Our target is a DUF910 domain-containing protein from Bacillales.

Its sequence: MKTLFEVKQLLKQYGAFIYTRDLDADMQLMQMEMEELHRLGLIERGEFQQAMLVLKREQRAAKMGERAND

Our starting antibody Fv: VH: QVQLKQSGAELMKPGASVKISCKATGYTLYDKYIEWVKQRPGHGLEWIGEIDLEKGDTNYNEKFKGKATLTADTSSNTAYMQLSSLTSEDSAVYYCARGGIIVSIFLNPYDTGFWGQGTSVTVSS VL: DIQLTQSPASLSASVGETVTITCRASGNIEDNLAWYQQKQGKSPQLLVYNADFLQDGVPSRFSGSGSGTQYSLKINSLQPEDFGNYYCQHLYTLPWTFGGGTKLELK

Predicted starting complex, target first:
Amino acid sequence: MKTLFEVKQLLKQYGAFIYTRDLDADMQLMQMEMEELHRLGLIERGEFQQAMLVLKREQRAAKMGERAND
Amino acid sequence: QVQLKQSGAELMKPGASVKISCKATGYTLYDKYIEWVKQRPGHGLEWIGEIDLEKGDTNYNEKFKGKATLTADTSSNTAYMQLSSLTSEDSAVYYCARGGIIVSIFLNPYDTGFWGQGTSVTVSS
Amino acid sequence: DIQLTQSPASLSASVGETVTITCRASGNIEDNLAWYQQKQGKSPQLLVYNADFLQDGVPSRFSGSGSGTQYSLKINSLQPEDFGNYYCQHLYTLPWTFGGGTKLELK
């Protein structure tokens, strides 16, 4: 699991969808969903860790005011 | 419940400016943006831009830069759109909307996006 | 900017028929697509988000599908209240553009 799209697809399998137009808030909410899924044993540790790495990377990019699309 | 109430219809002369309000009632924990959409008869929907009601940050469709100016009053939870140098091309219904979608397995309660009732702007020739 | 090409522009159908409206994106939008219904004189209403999630309260005769650049809205067994305008919108990258719309009329 390497992309935000793949993380969103995992959340979608459990019926979760988060879109607030605020990328930082979205990443934070998705991390909370993933933490609960893992705590409840619904996703395995490896998949959880990969998803969290993707989300934290994307959250850091959103906070820095990413200009990649300029 | 989140609701969006827009100001009333406007009849304007060419070259004038108009300011449309969109008052948000109810609370969403994370959905702070107000979207603005234009609809001319027979032309469908056009996204104008958005404003964060708390921070005032804006994003504009390039097509509307210089035409539309988005502002917000955090104390009244109200967004505004000003249209400048009006022409007949600006005659349309203008909507505000909350476009956020939050469907959480664990977090309650979140509202899914709502649209205002629309504001008709008519620019006389 | 991502462009959405919606087809057909207009469609006539009878109550009880099944119809499909398509939305083609100029680039991969990774399922970040919404469908809206707008009835005469009313605000648009969300039907489908993330390509195939049905909004609460929307009848199950509506369904969304697709991936990548090709998306569809299907309406099974049309009812009188389904006539109106339909729009797709992508939510992938700014600007959040709409498709040109489809007018669904009673035959």
């Amino acid at each position: 699991m390497k992309t935000l799209f793949e993380v969103k697809q995992l959340l979608k399998q459990y019926g979760a969808f988060i879109y607030t137009r605020d990328l930082d808030a979205d990443m934070q909410l998705m991390q909370m969903e993933m933490e609960e899924l893992h705590r409840l044993g619904l996703i395995e540790r490896g998949e959880f860790q990969q998803a969290m790495l993707v989300l934290k990377r994307e959250q850091r990019a959103a906070k820095m005011g990413e200009r990649a699309n300029d | 419940q989140v609701q969006l109430k827009q100001s009333g219809a406007e009849l304007m002369k060419p070259g004038a400016s108009v300011k449309i309000s969109c008052k948000a009632t109810g609370y969403t924990l994370y959905d702070k943006y107000i979207e603005w959409v234009k609809q001319r008869p027979g032309h469908g929907l056009e996204w104008i831009g958005e404003i964060d009601l708390e921070k005032g940050d804006t994003n504009y469709n390039e097509k509307f830069k210089g035409k539309a100016t988005l502002t917000a009053d955090t104390s009244s939870n109200t967004a505004y759109m000003q249209l400048s140098s009006l022409t007949s091309e600006d005659s349309a219904v203008y909507y505000c909307a909350r476009g956020g979608i939050i469907v959480s397995i664990f977090l309650n309660p979140y509202d899914t996006g709502f649209w205002g009732q629309g504001t008709s702007v008519t620019v006389s020739s | 900017d991502i462009q959405l090409t919606q087809s057909p522009a207009s469609l006539s159908a009878s109550v009880g028929e099944t119809v499909t409206i398509t939305c083609r994106a100029s680039g991969n939008i990774e399922d970040n697509l919404a469908w809206y219904q707008q009835k005469q004189g009313k605000s648009p209403q969300l039907l489908v988000y993330n390509a195939d999630f049905l909004q609460d309260g929307v009848p199950s005769r509506f369904s969304g599908s697709g991936s990548g650049t090709q998306y569809s809205l299907k309406i099974n067994s049309l009812q009188p209240e389904d006539f109106g305008n339909y729009y797709c919108q992508h939510l992938y990258t700014l600007p959040w553009t709409f498709g040109g719309g489809t007018k669904l009329e009673l035959k």

Every structure and outcome here is a model's prediction, not an experimental measurement.

We begin with L:N50Y, in CDR-L2 (H: and L: mark the heavy and light chains, numbered sequentially; target residues have no prefix). The asparagine rests against F17 and makes a backbone hydrogen bond with K12. With this substitution, predicted binding improves, and the mutant becomes the incumbent, our best design so far. The tyrosine hydrogen-bonds to Q9 and lies against K12 and F17, so its ring probably helps by spanning helix and strand.

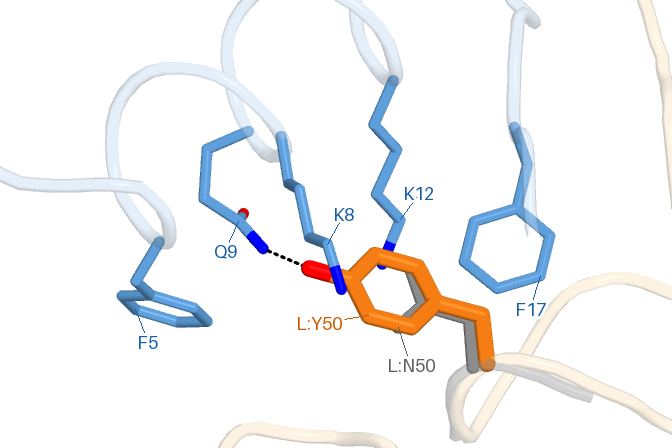
L:N50Y, with the old side chain gray, the new one orange, and target F5, K8, Q9, K12 and F17 blue. In every panel, a dashed line is a polar contact in that particular model; the text goes by what most predictions agree on, which may be fewer bonds.

H:L53T changes a CDR-H2 leucine with no lasting target contact. Predicted affinity is about maintained, and the incumbent stays. Threonine finds no partner either, and although H:F106 stops packing against E33, that seems to cost little.

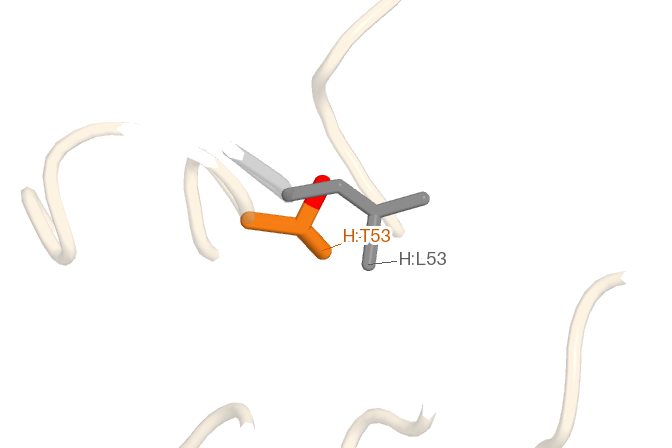
H:L53T, with no target residue near enough to draw.

H:V103I is in CDR-H3, where the valine pairs backbone to backbone with F17 on the target's strand. This variant shows poorer predicted binding, so we keep valine. The hydrogen bond survives, and the contacts don't explain the loss.

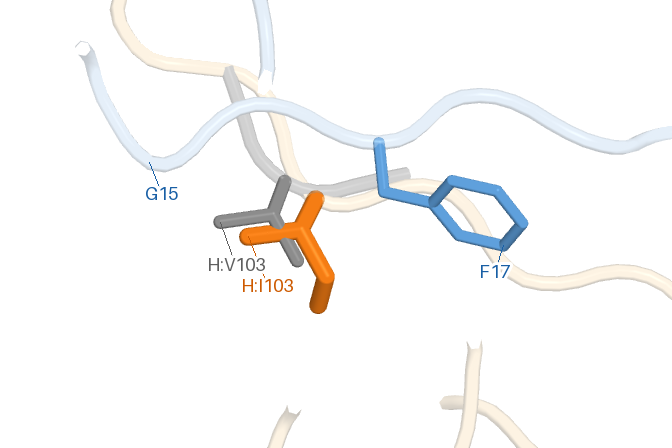
H:V103I beside target G15 and F17.

L:Y50E replaces the tyrosine touching Q9, K12 and F17. From what the model says, this likely diminishes binding, and tyrosine stays. The mutant cannot be placed reliably on the target, so we can only guess that a negative charge near K12 fails to replace the ring's packing.

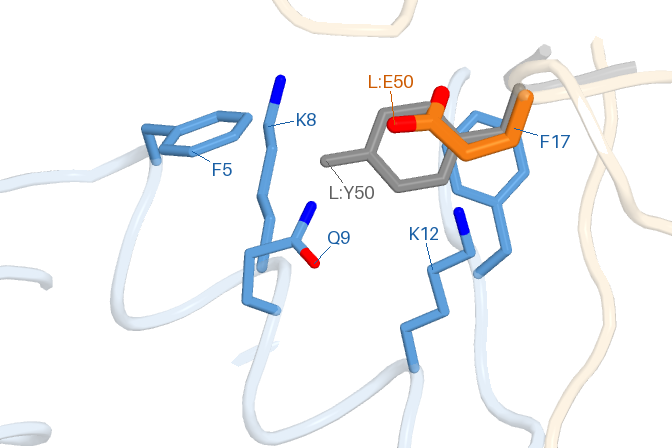
L:Y50E with target F5, K8, Q9, K12 and F17.

Now take H:Y30F/H:Y33V/H:G100Y. In CDR-H1, H:Y30 leans on target L29 and H:Y33 on R21 and D22, while the CDR-H3 glycine grazes Y19 and T20. Predicted binding is essentially unaffected, and the incumbent stands. Phenylalanine keeps target L29, valine keeps only R21, and the new tyrosine meets T20. Gains and losses may cancel, but we can't separate them.

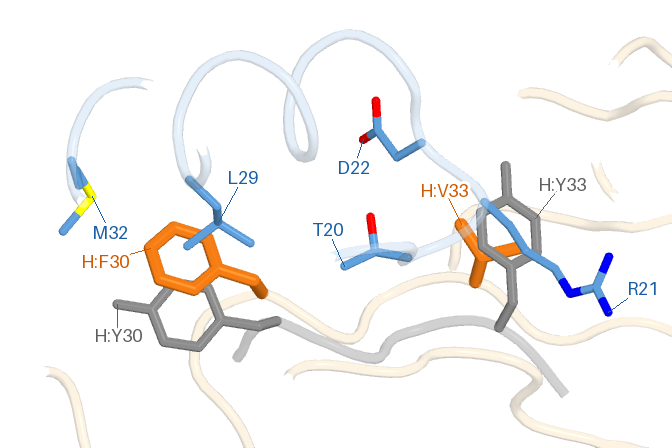
H:Y33V and H:Y30F with target T20, R21, D22, L29 and M32.

H:P109I replaces a CDR-H3 proline that has no persistent contact with the target. Predicted affinity is greatly improved, and we have a new incumbent. Isoleucine makes no lasting contact either, and H:I105 loses its packing against target L37, so contacts don't account for the gain. Perhaps removing proline's constraint lets the loop settle more comfortably.

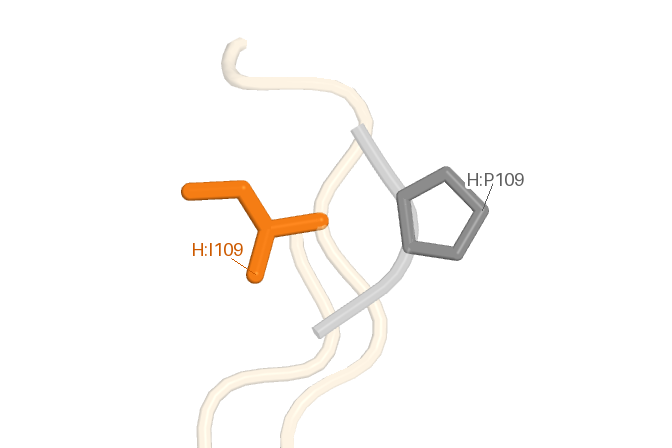
H:P109I, with no target residue within drawing range.

Next comes H:L29S/L:Y50N/L:W96Y. The CDR-H1 leucine has no regular target partner, the tyrosine engages Q9, K12 and F17, and the CDR-L3 tryptophan just brushes Y19 and R21. The mutant shows far poorer predicted binding and is dropped. L:Y96 hydrogen-bonds to Y19 and packs against R21, while H:S29 stays unengaged and H:E35 loses its packing on R21. L:N50 resumes its original contacts, and Q9 loses hydrogen bonds from both that position and L:D31. Undoing our earlier gain plausibly contributes, though any of the three could share the blame.

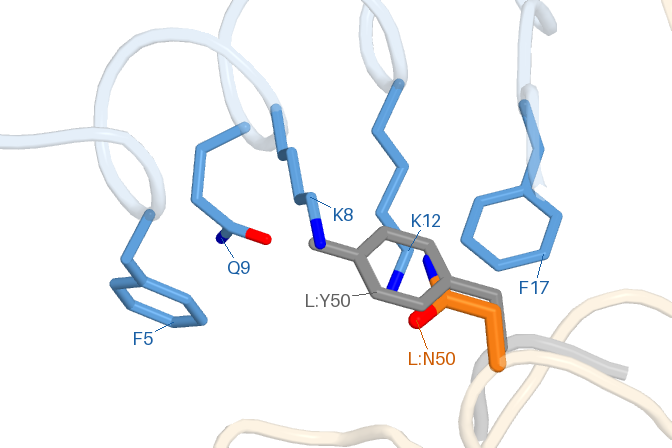
L:Y50N with target F5, K8, Q9, K12 and F17.

H:Y30P/H:G99S/H:G100P replaces the tyrosine on target L29 and two CDR-H3 glycines. H:G99 makes a backbone hydrogen bond to R21, and H:G100 skims Y19 and R21. The model says binding likely falls sharply, so the incumbent holds. The target L29 contact and that hydrogen bond disappear, and H:S99 and H:P100 hardly reach the target, although H:F106 picks up target L37 and L40. The lost contacts may matter, as may proline strain in two loops.

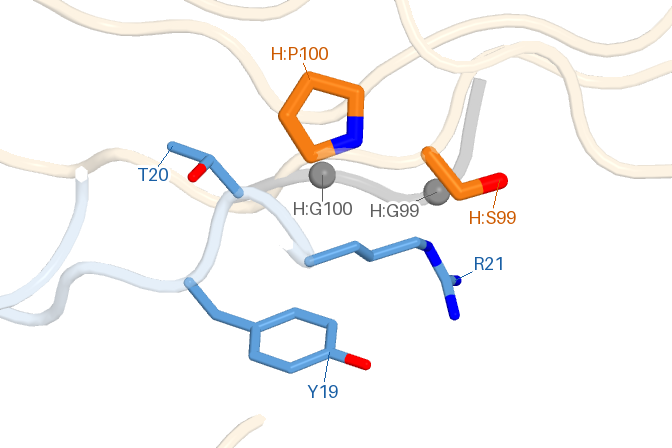
H:G99S and H:G100P with target Y19, T20 and R21.

Further along CDR-H3, H:I105P changes a residue with a backbone hydrogen bond to E33. As for predicted binding, it hardly moves, and we retain isoleucine. Proline has no amide hydrogen to donate, and E33 loses both this bond and one from H:S104. New packing may compensate: proline meets G15 and A16, and H:F106 gains target Y14, L37 and L40.

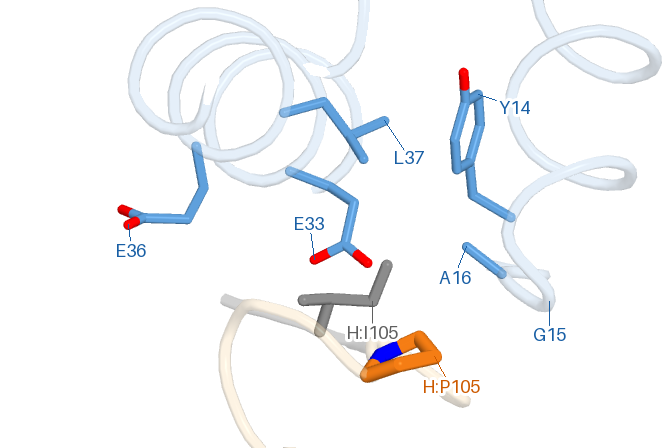
H:I105P among target Y14, G15, A16, E33, E36 and L37.

L:D52V replaces a CDR-L2 aspartate that forms a salt bridge with K12. Computed affinity worsens, and aspartate stays. Valine only brushes the lysine, suggesting that the charge pair is what this position contributes.

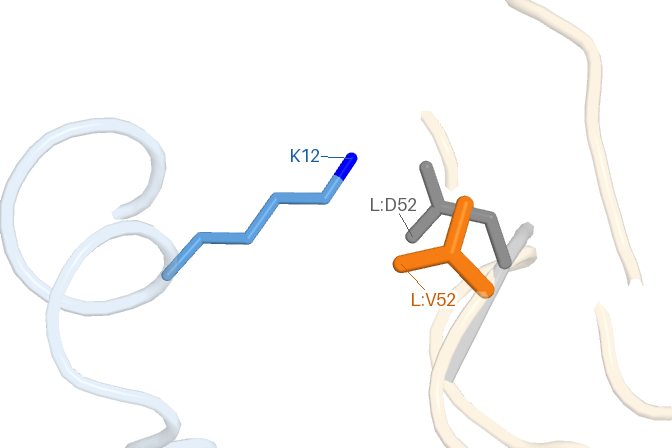
L:D52V beside target K12.

H:G100E changes just the glycine that lightly touches Y19 and R21. This variant shows weaker modelled binding and is set aside. Glutamate packs against T20, and H:K32 gains a salt bridge to D22, so the contacts offer no clear explanation. Tyrosine here is tolerated alongside other substitutions, hinting that partly burying a charge costs more than adding bulk.

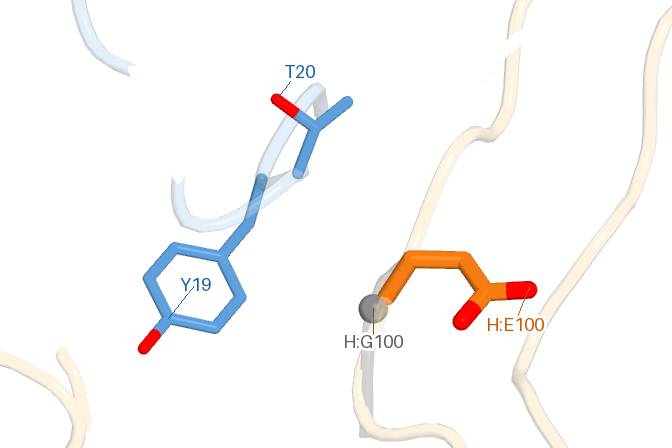
H:G100E beside target Y19 and T20.

In CDR-L1, L:E30N replaces a glutamate resting on F5. Going by the model, binding likely weakens, so we keep glutamate. Asparagine still touches F5; the lost length or charge might matter, but the contacts don't tell us.

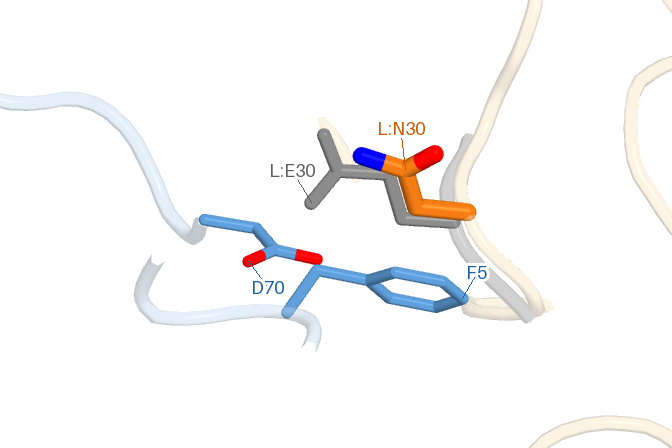
L:E30N with target F5 and D70.

Back in CDR-H3, H:F106K changes a phenylalanine that sits against the helix at M32 and E36, with a backbone hydrogen bond to E33. Here predicted binding improves, and this becomes the incumbent. Lysine preserves those contacts and adds a salt bridge to E36, while L:N32 gains a hydrogen bond to K8. Its long hydrocarbon stem probably stands in for the ring, with a positive tip that suits this acidic helix.

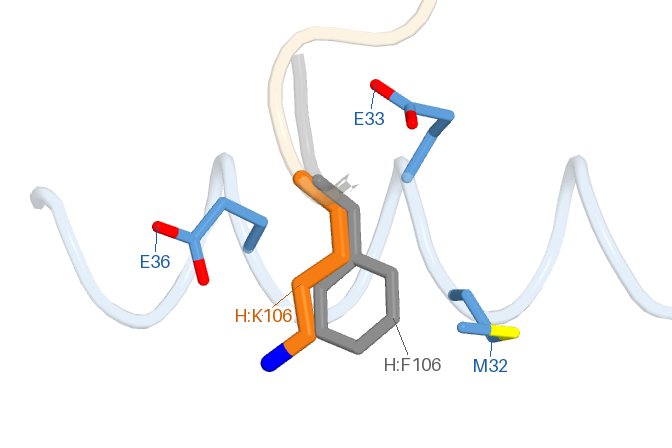
H:F106K with target M32, E33 and E36.

On this background we revisit H:I105P. The isoleucine now touches Y14 as well as bonding to E33. Expected affinity drops, and isoleucine stays. Proline again meets G15 and A16, H:K106 gains target L37 and L40, and H:L107 meets E33. But the lysine's salt bridge to E36 goes, as does packing between L:D31 and F5. The earlier background has no such bridge to lose, which may explain the different outcomes.

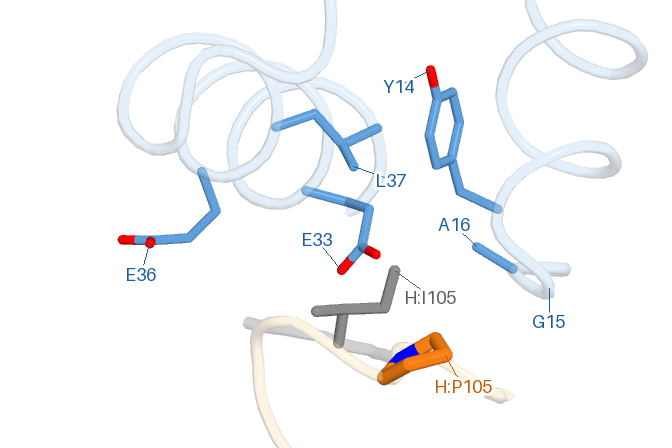
H:I105P with target Y14, G15, A16, E33, E36 and L37.

Consider H:L29E/H:E35D/L:Q55D. In CDR-H1, H:E35 packs against R21 and forms a salt bridge with it; neither H:L29 nor CDR-L2's L:Q55 consistently touches the target. The mutant shows better predicted binding and takes over as incumbent. The shorter H:D35 keeps the bridge without the packing, the other two remain unengaged, and L:Y50 adds a backbone hydrogen bond to K12. A subtle repositioning may help, but we can't credit any single substitution.

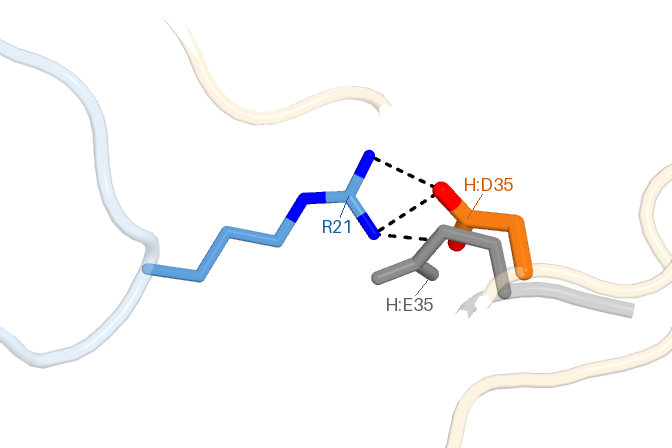
H:E35D beside target R21.

That is our best design, predicted to bind far better than the start, with a confidently modelled interface. It carries H:L29E/H:E35D/H:F106K/H:P109I/L:N50Y/L:Q55D.

Its sequence: VH: QVQLKQSGAELMKPGASVKISCKATGYTEYDKYIDWVKQRPGHGLEWIGEIDLEKGDTNYNEKFKGKATLTADTSSNTAYMQLSSLTSEDSAVYYCARGGIIVSIKLNIYDTGFWGQGTSVTVSS VL: DIQLTQSPASLSASVGETVTITCRASGNIEDNLAWYQQKQGKSPQLLVYYADFLDDGVPSRFSGSGSGTQYSLKINSLQPEDFGNYYCQHLYTLPWTFGGGTKLELK

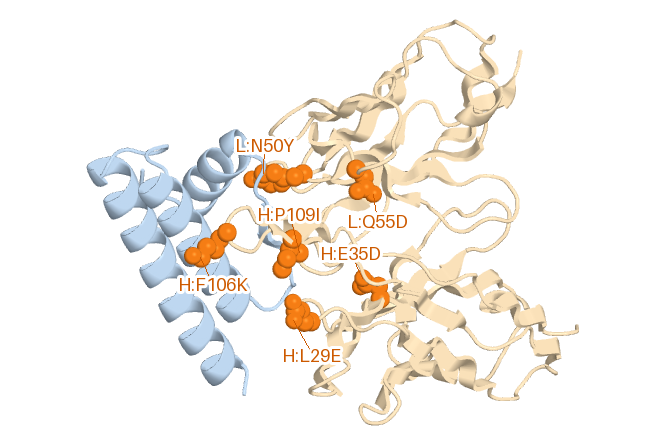
The whole final complex, target pale blue and binder pale orange, with side chains that differ from the start as orange spheres.

So what does this target want? The predictions favor a CDR-H3 that pairs with its strand through the backbones of H:I101 and H:V103, holds E33 through H:S104 and H:I105, and offers E36 a lysine at H:106. Away from the contacts, they strongly prefer isoleucine to proline at H:109. The favored design meets R21 with acids, H:D35 and H:E50, and aromatics, H:Y33 and L:W96, and rests H:Y30 on target L29.

On the light chain, the predictions favor aromatics around F17, especially a tyrosine at L:50 that also reaches Q9, plus an acid at L:52 for K12 and glutamate at L:30 beside F5. They argue against glutamate at L:50 or H:100, isoleucine at H:103, the combination H:Y30P/H:G99S/H:G100P, and proline at H:105 once the neighboring lysine is in place.